# An antibody Fv against an Oceanospirillaceae heme-binding protein

The binder covers a mostly helical surface of this heme-binding protein, where charged and polar side chains surround hydrophobic ones and a strand runs alongside.

Target sequence: MTTAAIQQTVAATESAIQLCMAAMEQAKSLQIQICVCVVDLAGEPLAAIRMNGAPLISPEVARKKAFTAVSFGKPTLDWQTNLANRQNVLLGLQSEPNFTFLGGGLPIKVNDTVVGAIGVSGGNEQQDIECATHAIQSVFHNN

Starting Fv: VH: EVQLVESGGGLVQPGGSLRLSCAASGFNFSYLYMSWVRQAPGKGLEWVSLITTDSSTNYADSVKGRFIISRDNSKNTLYLQMNSLRAEDTAVYYCARIYGLTYLDVWGQGTTVTVSS VL: DIQLTQSPSFLSASVGDRVTITCRASQGVSDYLAWYQQKPGKAPKLLIYGASTLYSGVPSRFSGSGSGTEFKLTISSLQPEDFATYYCQQIDLNLRITFGQGTRLEIK

Predicted structure:
């Protein structure tokens, strides 16, 4: 028997807005200006922000980080790890317009199920990851 | 408040086994990488193992094949199974979280493992 | 694995002194370099991450600098509570972590 349809849990818009705000608060404490993009399971933005002064490229890079993280269900930085075992895959994926291995994209999970992702760009790689991490920890604490 | 509490240390003979646990609270454990770091008496810090959010693992060469890191996200608990213990494994074992995928910002107080006849 | 070598291994200094500890890597590392302070009988505490970013709650007299193979931790005016052992730490792109051997800082 073939299942005709499935149900999927996706990130709520209200949570996406809270994630953007929490990432921005962390960016302020680091004295950097970032862009944030939170996407649903289809990789479509639910919410995005651009802080004044963020680099011109940052909105697109944040979106790519979120898209990549939701596509594979893992942090974008993971693509940089264990490079000896992933070089052929990375070479193949670099031609994809929405793919990035730059750190700062994190999947959003509820009960181990991916429901969306957040992407941050505007600081250095570690700062971008920190802002994304802080956002998730602030919004989903004790959920 | 963020806390990590290690347990399971003790005295064990060479060749024996121990399982360490680290109970995490005050943060969303399932989103962060975790690590074990040890310190032999009078010596410096030595990284032991790391586990990612999807349970991929990495080990220091000195413990690879003998130690197994694992996590149970439903219990907010990190584990270290230590097998084939040697005298040089004697140390305080710290549990640490890796914030932002890159730095160890919160550490437990440690649990002591002593391997001797 | 990347080896981290700290110099000096031991340092005696007076309150108010400017102190610099150097961490040298056996090959180039990214800016994923951190500094930790450890007092006897206590767990390490994070001071600096990303080579130069001060961790929340750490006094501004601590600073980090460097890139590539050479990194420095500086305490601009040493305080009595700064007597401790200091470690540098890196994490590489394969998620392998190494620590420097440590620098013990004692009051003169």
């Amino acid at each position: 028997m073939t299942t005709a349809a499935i149900q999927q849990t996706v990130a709520a818009t209200e949570s996406a807005i809270q994630l953007c705000m929490a990432a921005m608060e962390q960016a302020k404490s680091l004295q950097i200006q970032i862009c944030v993009c939170v996407v649903d399971l289809a990789g479509e933005p639910l919410a995005a922000i651009r802080m004044n002064g963020a680099p011109l490229i940052s909105p697109e890079v944040a979106r790519k980080k979120a898209f990549t993280a939701v596509s594979f269900g893992k942090p974008t930085l993971d693509w940089q790890t264990n490079l000896a075992n992933r070089q052929n895959v990375l070479l193949g994926l670099q031609s994809e317009p929405n793919f990035t291995f730059l750190g700062g994209g994190l999947p959003i999970k509820v009960n181990d199920t991916v429901v969306g992702a957040i992407g941050v760009s505007g600081g250095n790689e570690q700062q971008d990851i920190e802002c994304a991490t802080h956002a998730i920890q602030s919004v989903f604490h004790n959920n | 408040e963020v806390q990590l509490v290690e347990s399971g240390g003790g005295l064990v003979q060479p060749g024996g086994s121990l399982r360490l646990s680290c109970a995490a609270s005050g943060f969303n454990f399932s989103y962060l990488y975790m690590s074990w770091v040890r310190q032999a008496p009078g010596k410096g810090l030595e990284w032991v193992s790391l586990i990612t959010t999807d349970s991929s693992t990495n080990y220091a060469d000195s413990v690879k094949g003998r130690f197994i890191i694992s996590r149970d996200n439903s219990k907010n608990t990190l584990y270290l199974q230590m097998n084939s213990l040697r005298a040089e494994d004697t140390a305080v074992y710290y549990c640490a979280r890796i914030y932002g995928l890159t730095y160890l910002d919160v550490w437990g107080q440690g649990t002591t493992v002593t391997v001797s006849s | 694995d990347i080896q981290l070598t700290q110099s000096p291994s031991f340092l005696s200094a007076s309150v108010g002194d400017r102190v610099t500890i150097t961490c040298r890597a056996s090959q180039g590392v990214s800016d994923y370099l951190a500094w930790y302070q450890q007092k006897p009988g206590k767990a390490p505490k994070l001071l600096i991450y990303g080579a130069s970013t001060l961790y929340s709650g750490v006094p501004s007299r601590f600073s980090g600098s460097g890139s590539g193979t050479e990194f420095k931790l500086t305490i601009s005016s040493l305080q009595p509570e700064d007597f401790a052992t200091y470690y540098c730490q890196q994490i590489d792109l394969n998620l392998r972590i190494t620590f420097g051997q440590g620098t013990r800082l004692e009051i003169k």

Structures and effects on binding are all computed from a model's assessment of the interface, and none is measured. Binder residues carry VH or VL and are numbered sequentially along each chain; all others belong to the target. The baseline is the best design so far.

## The VL rim and CDR-H3

Trial 1 makes VL p.Leu93Met, replacing a leucine that rests against Gln80. Versus the baseline, the variant is predicted to be an equally good binder. The new residue's backbone hydrogen-bonds to Thr81, while VL Asn94 loses its bond to the Asn82 backbone, perhaps an even trade. Leucine stays.

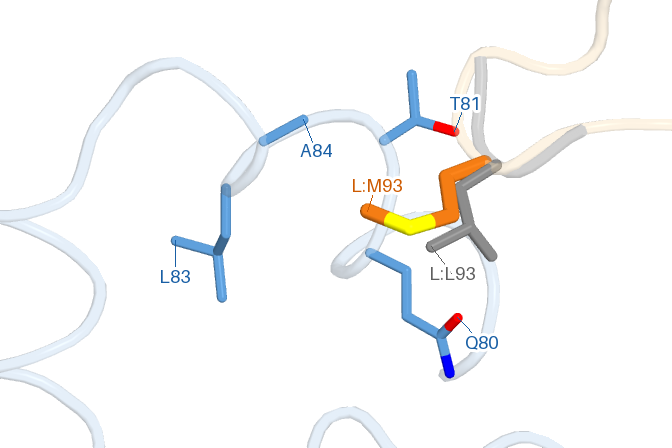
VL p.Leu93Met near Gln80 and Thr81, with the old side chain gray, the new one orange and target residues blue. Only one of the repeated predictions is pictured each time, with dashes for its possible hydrogen bonds; the text goes by what most predictions agree on, which may be fewer bonds.

Trial 2, VH p.Tyr99His, changes a ring lying across Thr133 and Gln137. The variant is predicted to bind much worse, and the model cannot place it reliably. The smaller, more polar histidine may cover this helix face too poorly.

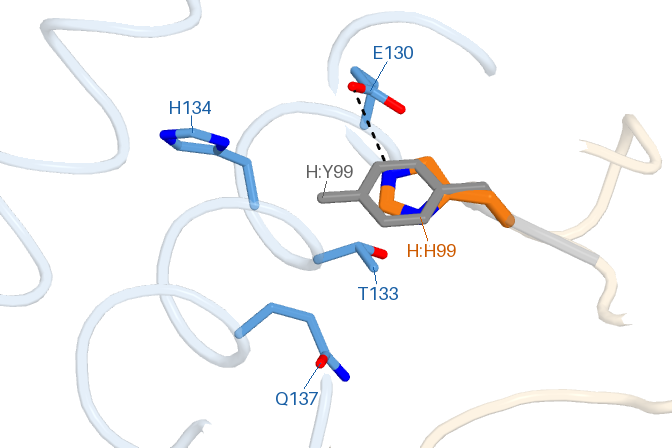
VH p.Tyr99His beside Glu130, Thr133, His134 and Gln137.

Trial 3 pairs VH p.Thr102Ser with VL p.Tyr32Trp. Both original residues touch Gln126, the threonine through a hydrogen bond as well, and the tyrosine hydrogen-bonds to Glu125. The pair is expected to be neutral for binding and is not kept. Serine preserves its bond, while tryptophan gives up Glu125 and contacts Leu77, Gln126 and Ile129. VL Asp31 gains a bond to Asn124, and VL Gly50 loses one to Gln126. These gains and losses plausibly cancel.

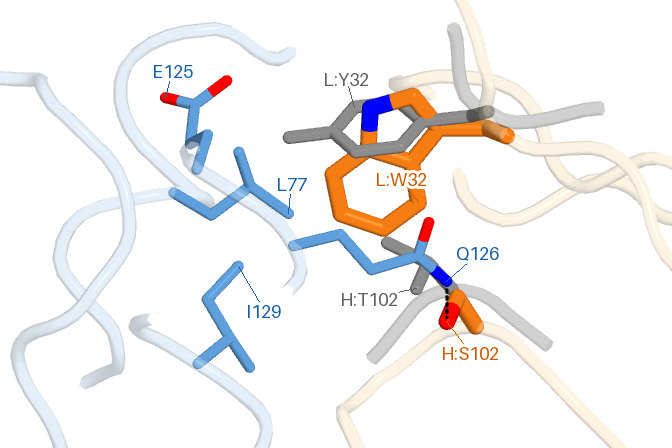
VL p.Tyr32Trp and VH p.Thr102Ser with Leu77, Glu125, Gln126 and Ile129.

Trial 4 is VH p.Gly100Gln, where glycine only grazes Ile129 and Thr133. This variant is modelled as a far weaker binder than the baseline. No dependable bound arrangement emerges, which suggests that a long side chain has no room against the helix.

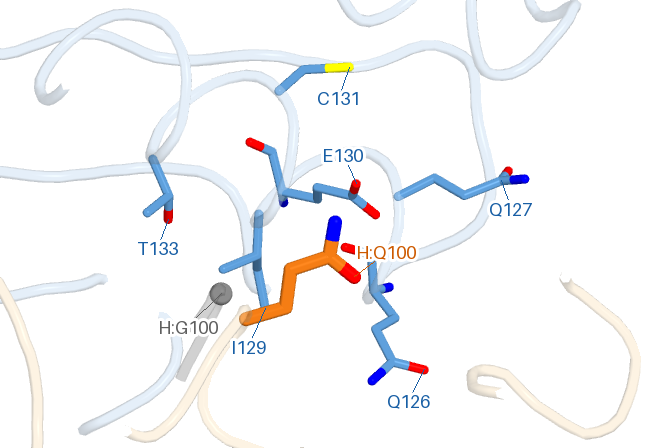
VH p.Gly100Gln, overlaid on the earlier design's pose, near Ile129, Glu130 and Thr133.

Trial 5, VL p.Gly50Ser, alters a residue whose backbone hydrogen-bonds to Gln126. The variant is predicted to bind worse. Serine merely leans on Gln126, and the VL Asn94 bond disappears. Each bond was lost in an earlier trial without a net penalty, so the contacts leave this result partly unexplained.

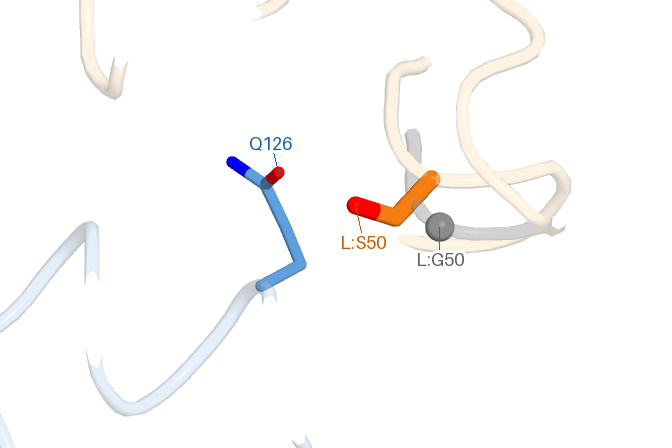
VL p.Gly50Ser next to Gln126.

Trial 6 combines VH p.Tyr99Gly, at the Thr133 and Gln137 contact, with VH p.Thr102Ser, at Gln126. Together they are expected to be very detrimental to binding, and the complex is too uncertain to read contacts from. Removing the ring is the likelier cause, since the serine was tolerated in trial 3.

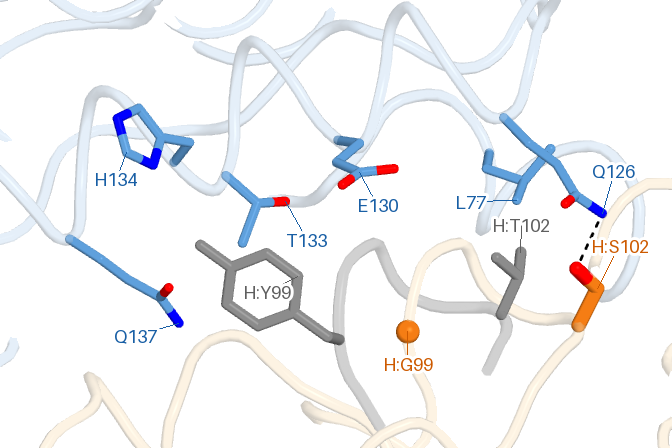
VH p.Tyr99Gly and VH p.Thr102Ser with Gln126, Thr133 and Gln137.

## The heavy-chain loops and CDR-L3

Trial 7 introduces VH p.Thr53Asp and VH p.Gly100Ala. The threonine has no consistent partner, and the glycine just brushes Ile129 and Thr133. The variant is predicted to be the stronger binder and becomes the baseline. VH Asp53 forms a salt bridge with Lys109, neighboring VH Asp54 gains one with Lys74, and VH Ala100 nestles against Ile129 and Glu130, though the VL Asn94 bond goes. A methyl group may fill a gap too tight for glutamine, but its share cannot be separated from that of the charge pairing.

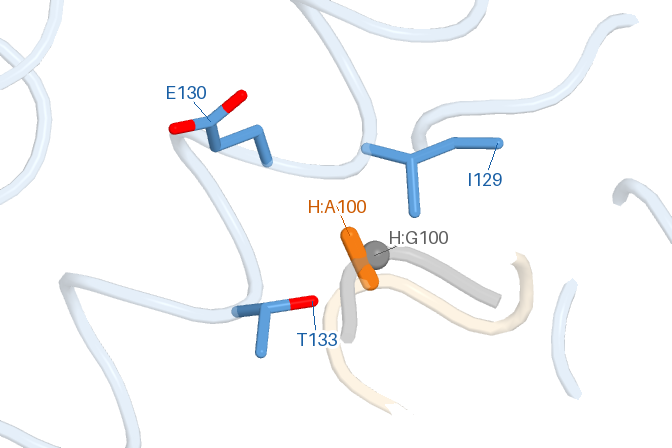
VH p.Gly100Ala against Ile129, Glu130 and Thr133.

Trial 8 makes VL p.Leu95Lys. This leucine touched Thr81 at the start but has no lasting contact in the current baseline. The variant is predicted to bind better and is carried forward. Lysine forms a salt bridge with Asp78, and VH Leu101 now also reaches Leu106. Giving an exposed acid a complementary charge is the likely benefit.

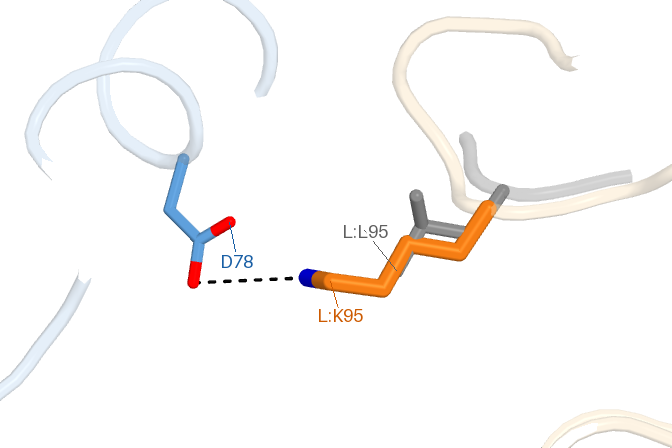
VL p.Leu95Lys with Asp78.

Trial 9 joins VH p.Tyr31Phe to VL p.Lys95Phe. The tyrosine sits against Ile108, Lys109, Ile136 and Phe140 and hydrogen-bonds to the Lys109 backbone; the lysine pairs with Asp78. The combination is computed to be detrimental to binding. VH Phe31 loses the hydrogen bond and Phe140, VL Phe95 lies against Leu77 and Asp78 without a charge, and VH Leu101 leaves Leu106. Either lost polar interaction could be responsible.

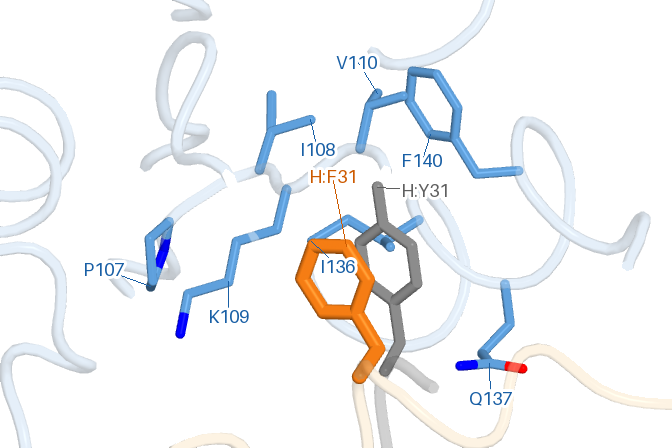
VH p.Tyr31Phe among Ile108, Lys109, Ile136 and Phe140.

Trial 10, VL p.Ile91Leu, changes a residue with no regular target contact. The variant is predicted to be as good a binder as the baseline, which stands. The new leucine also stays clear of the target, although VL Leu93 picks up Leu77. A similar side chain away from the interface presumably changes little.

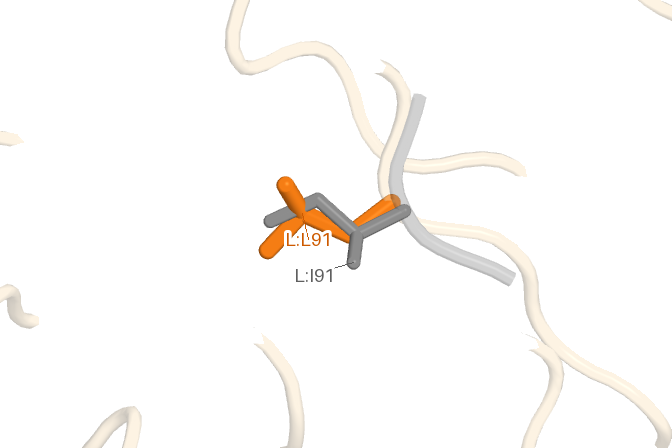
VL p.Ile91Leu, with no target residue close enough to draw.

## Around Gln126 and the flanking patches

Trial 11 tests VH p.Thr102Ser alone, where threonine hydrogen-bonds to Gln126. The variant is expected to bind about equally and is not adopted. Serine keeps the bond, VL Tyr32 gains contact with Ile129, and VH Leu101 loses Leu106. The hydroxyl appears sufficient, with the methyl dispensable.

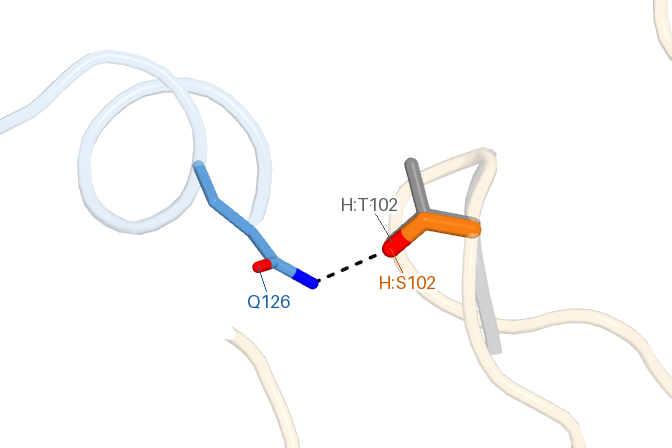
VH p.Thr102Ser beside Gln126.

Trial 12 makes VH p.Asp54Leu and VL p.Tyr32Leu. The aspartate pairs with Lys74, while the tyrosine bonds to Glu125 and lies against Gln126. Relative to the baseline, the pair is predicted to be harmful to binding. VH Leu54 touches Lys109 instead, and VL Leu32 scarcely reaches Gln126. A new backbone bond from VH Phe27 to Asn143 and packing of VH Thr102 on Gln126 apparently cannot offset the missing salt bridge and ring, whose separate costs are unknown.

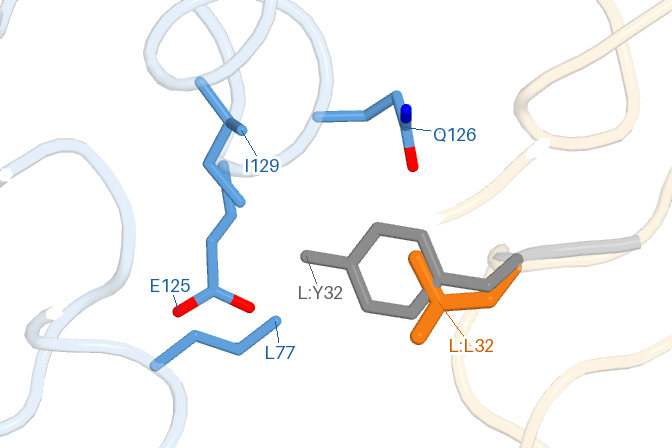
VL p.Tyr32Leu near Leu77, Glu125, Gln126 and Ile129.

Trial 13, VH p.Tyr99Leu, returns to the ring spanning Thr133 and Gln137. The variant is modelled as a much weaker binder. Leucine retains Thr133 but misses Gln137, while VH Thr102 settles against Gln126. Taken with histidine and glycine, this suggests that the site needs tyrosine's reach and broad face, beyond simple hydrophobicity.

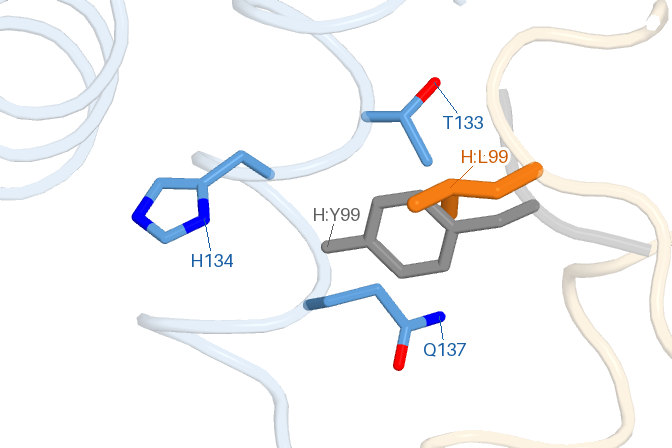
VH p.Tyr99Leu with Thr133, His134 and Gln137.

Trial 14 combines VL p.Leu93Ser and VL p.Lys95Tyr. The leucine contacts Gln80 and bonds through its backbone to Thr81; the lysine pairs with Asp78. The variant is predicted to bind worse. Serine keeps the backbone bond but loses Gln80, tyrosine touches and hydrogen-bonds to Asp78, and VH Leu101 again loses Leu106. A neutral hydroxyl may substitute poorly for the charge, though the serine could also contribute.

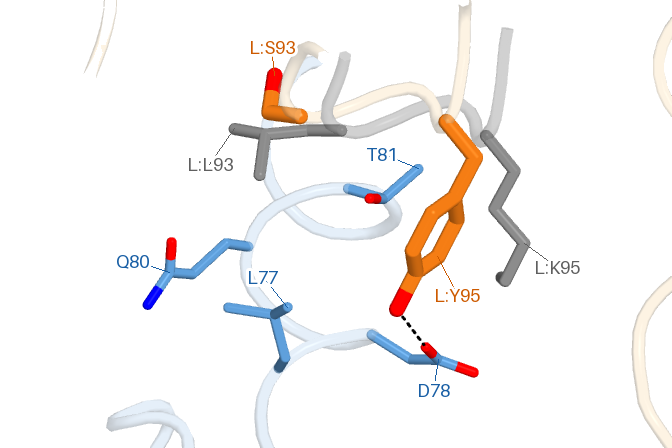
VL p.Leu93Ser and VL p.Lys95Tyr near Leu77, Asp78, Gln80 and Thr81.

## The whole interface

The best design comes from trial 8 and carries VH p.Thr53Asp, VH p.Gly100Ala and VL p.Leu95Lys. It is predicted to bind far better than the start, with a confidently modelled interface.

Final Fv: VH: EVQLVESGGGLVQPGGSLRLSCAASGFNFSYLYMSWVRQAPGKGLEWVSLITDDSSTNYADSVKGRFIISRDNSKNTLYLQMNSLRAEDTAVYYCARIYALTYLDVWGQGTTVTVSS VL: DIQLTQSPSFLSASVGDRVTITCRASQGVSDYLAWYQQKPGKAPKLLIYGASTLYSGVPSRFSGSGSGTEFKLTISSLQPEDFATYYCQQIDLNKRITFGQGTRLEIK

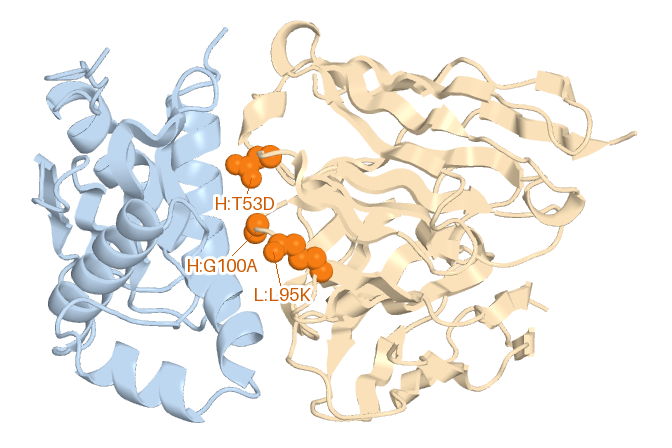
The final complex, with the target pale blue, the binder pale orange and side chains that differ from the start as orange spheres.

The predictions favor a closely fitted CDR-H3: tyrosine at VH 99 across Thr133 and Gln137, a small residue such as alanine at VH 100, and a hydroxyl at VH 102 for Gln126. VH Leu101, never varied, occupies the hydrophobic patch of Pro75, Leu77, Leu106 and Ile129.

Around that core they favor complementary charges, with aspartates at VH 53 and 54 facing Lys109 and Lys74, and lysine at VL 95 facing Asp78. Tyrosine at VH 31 and a large aromatic at VL 32 also look worth keeping, although that evidence comes from paired mutations. They disfavor shrinking VH Tyr99, placing a long side chain at VH 100, replacing VL Gly50 with serine, and trading salt bridges for uncharged contacts.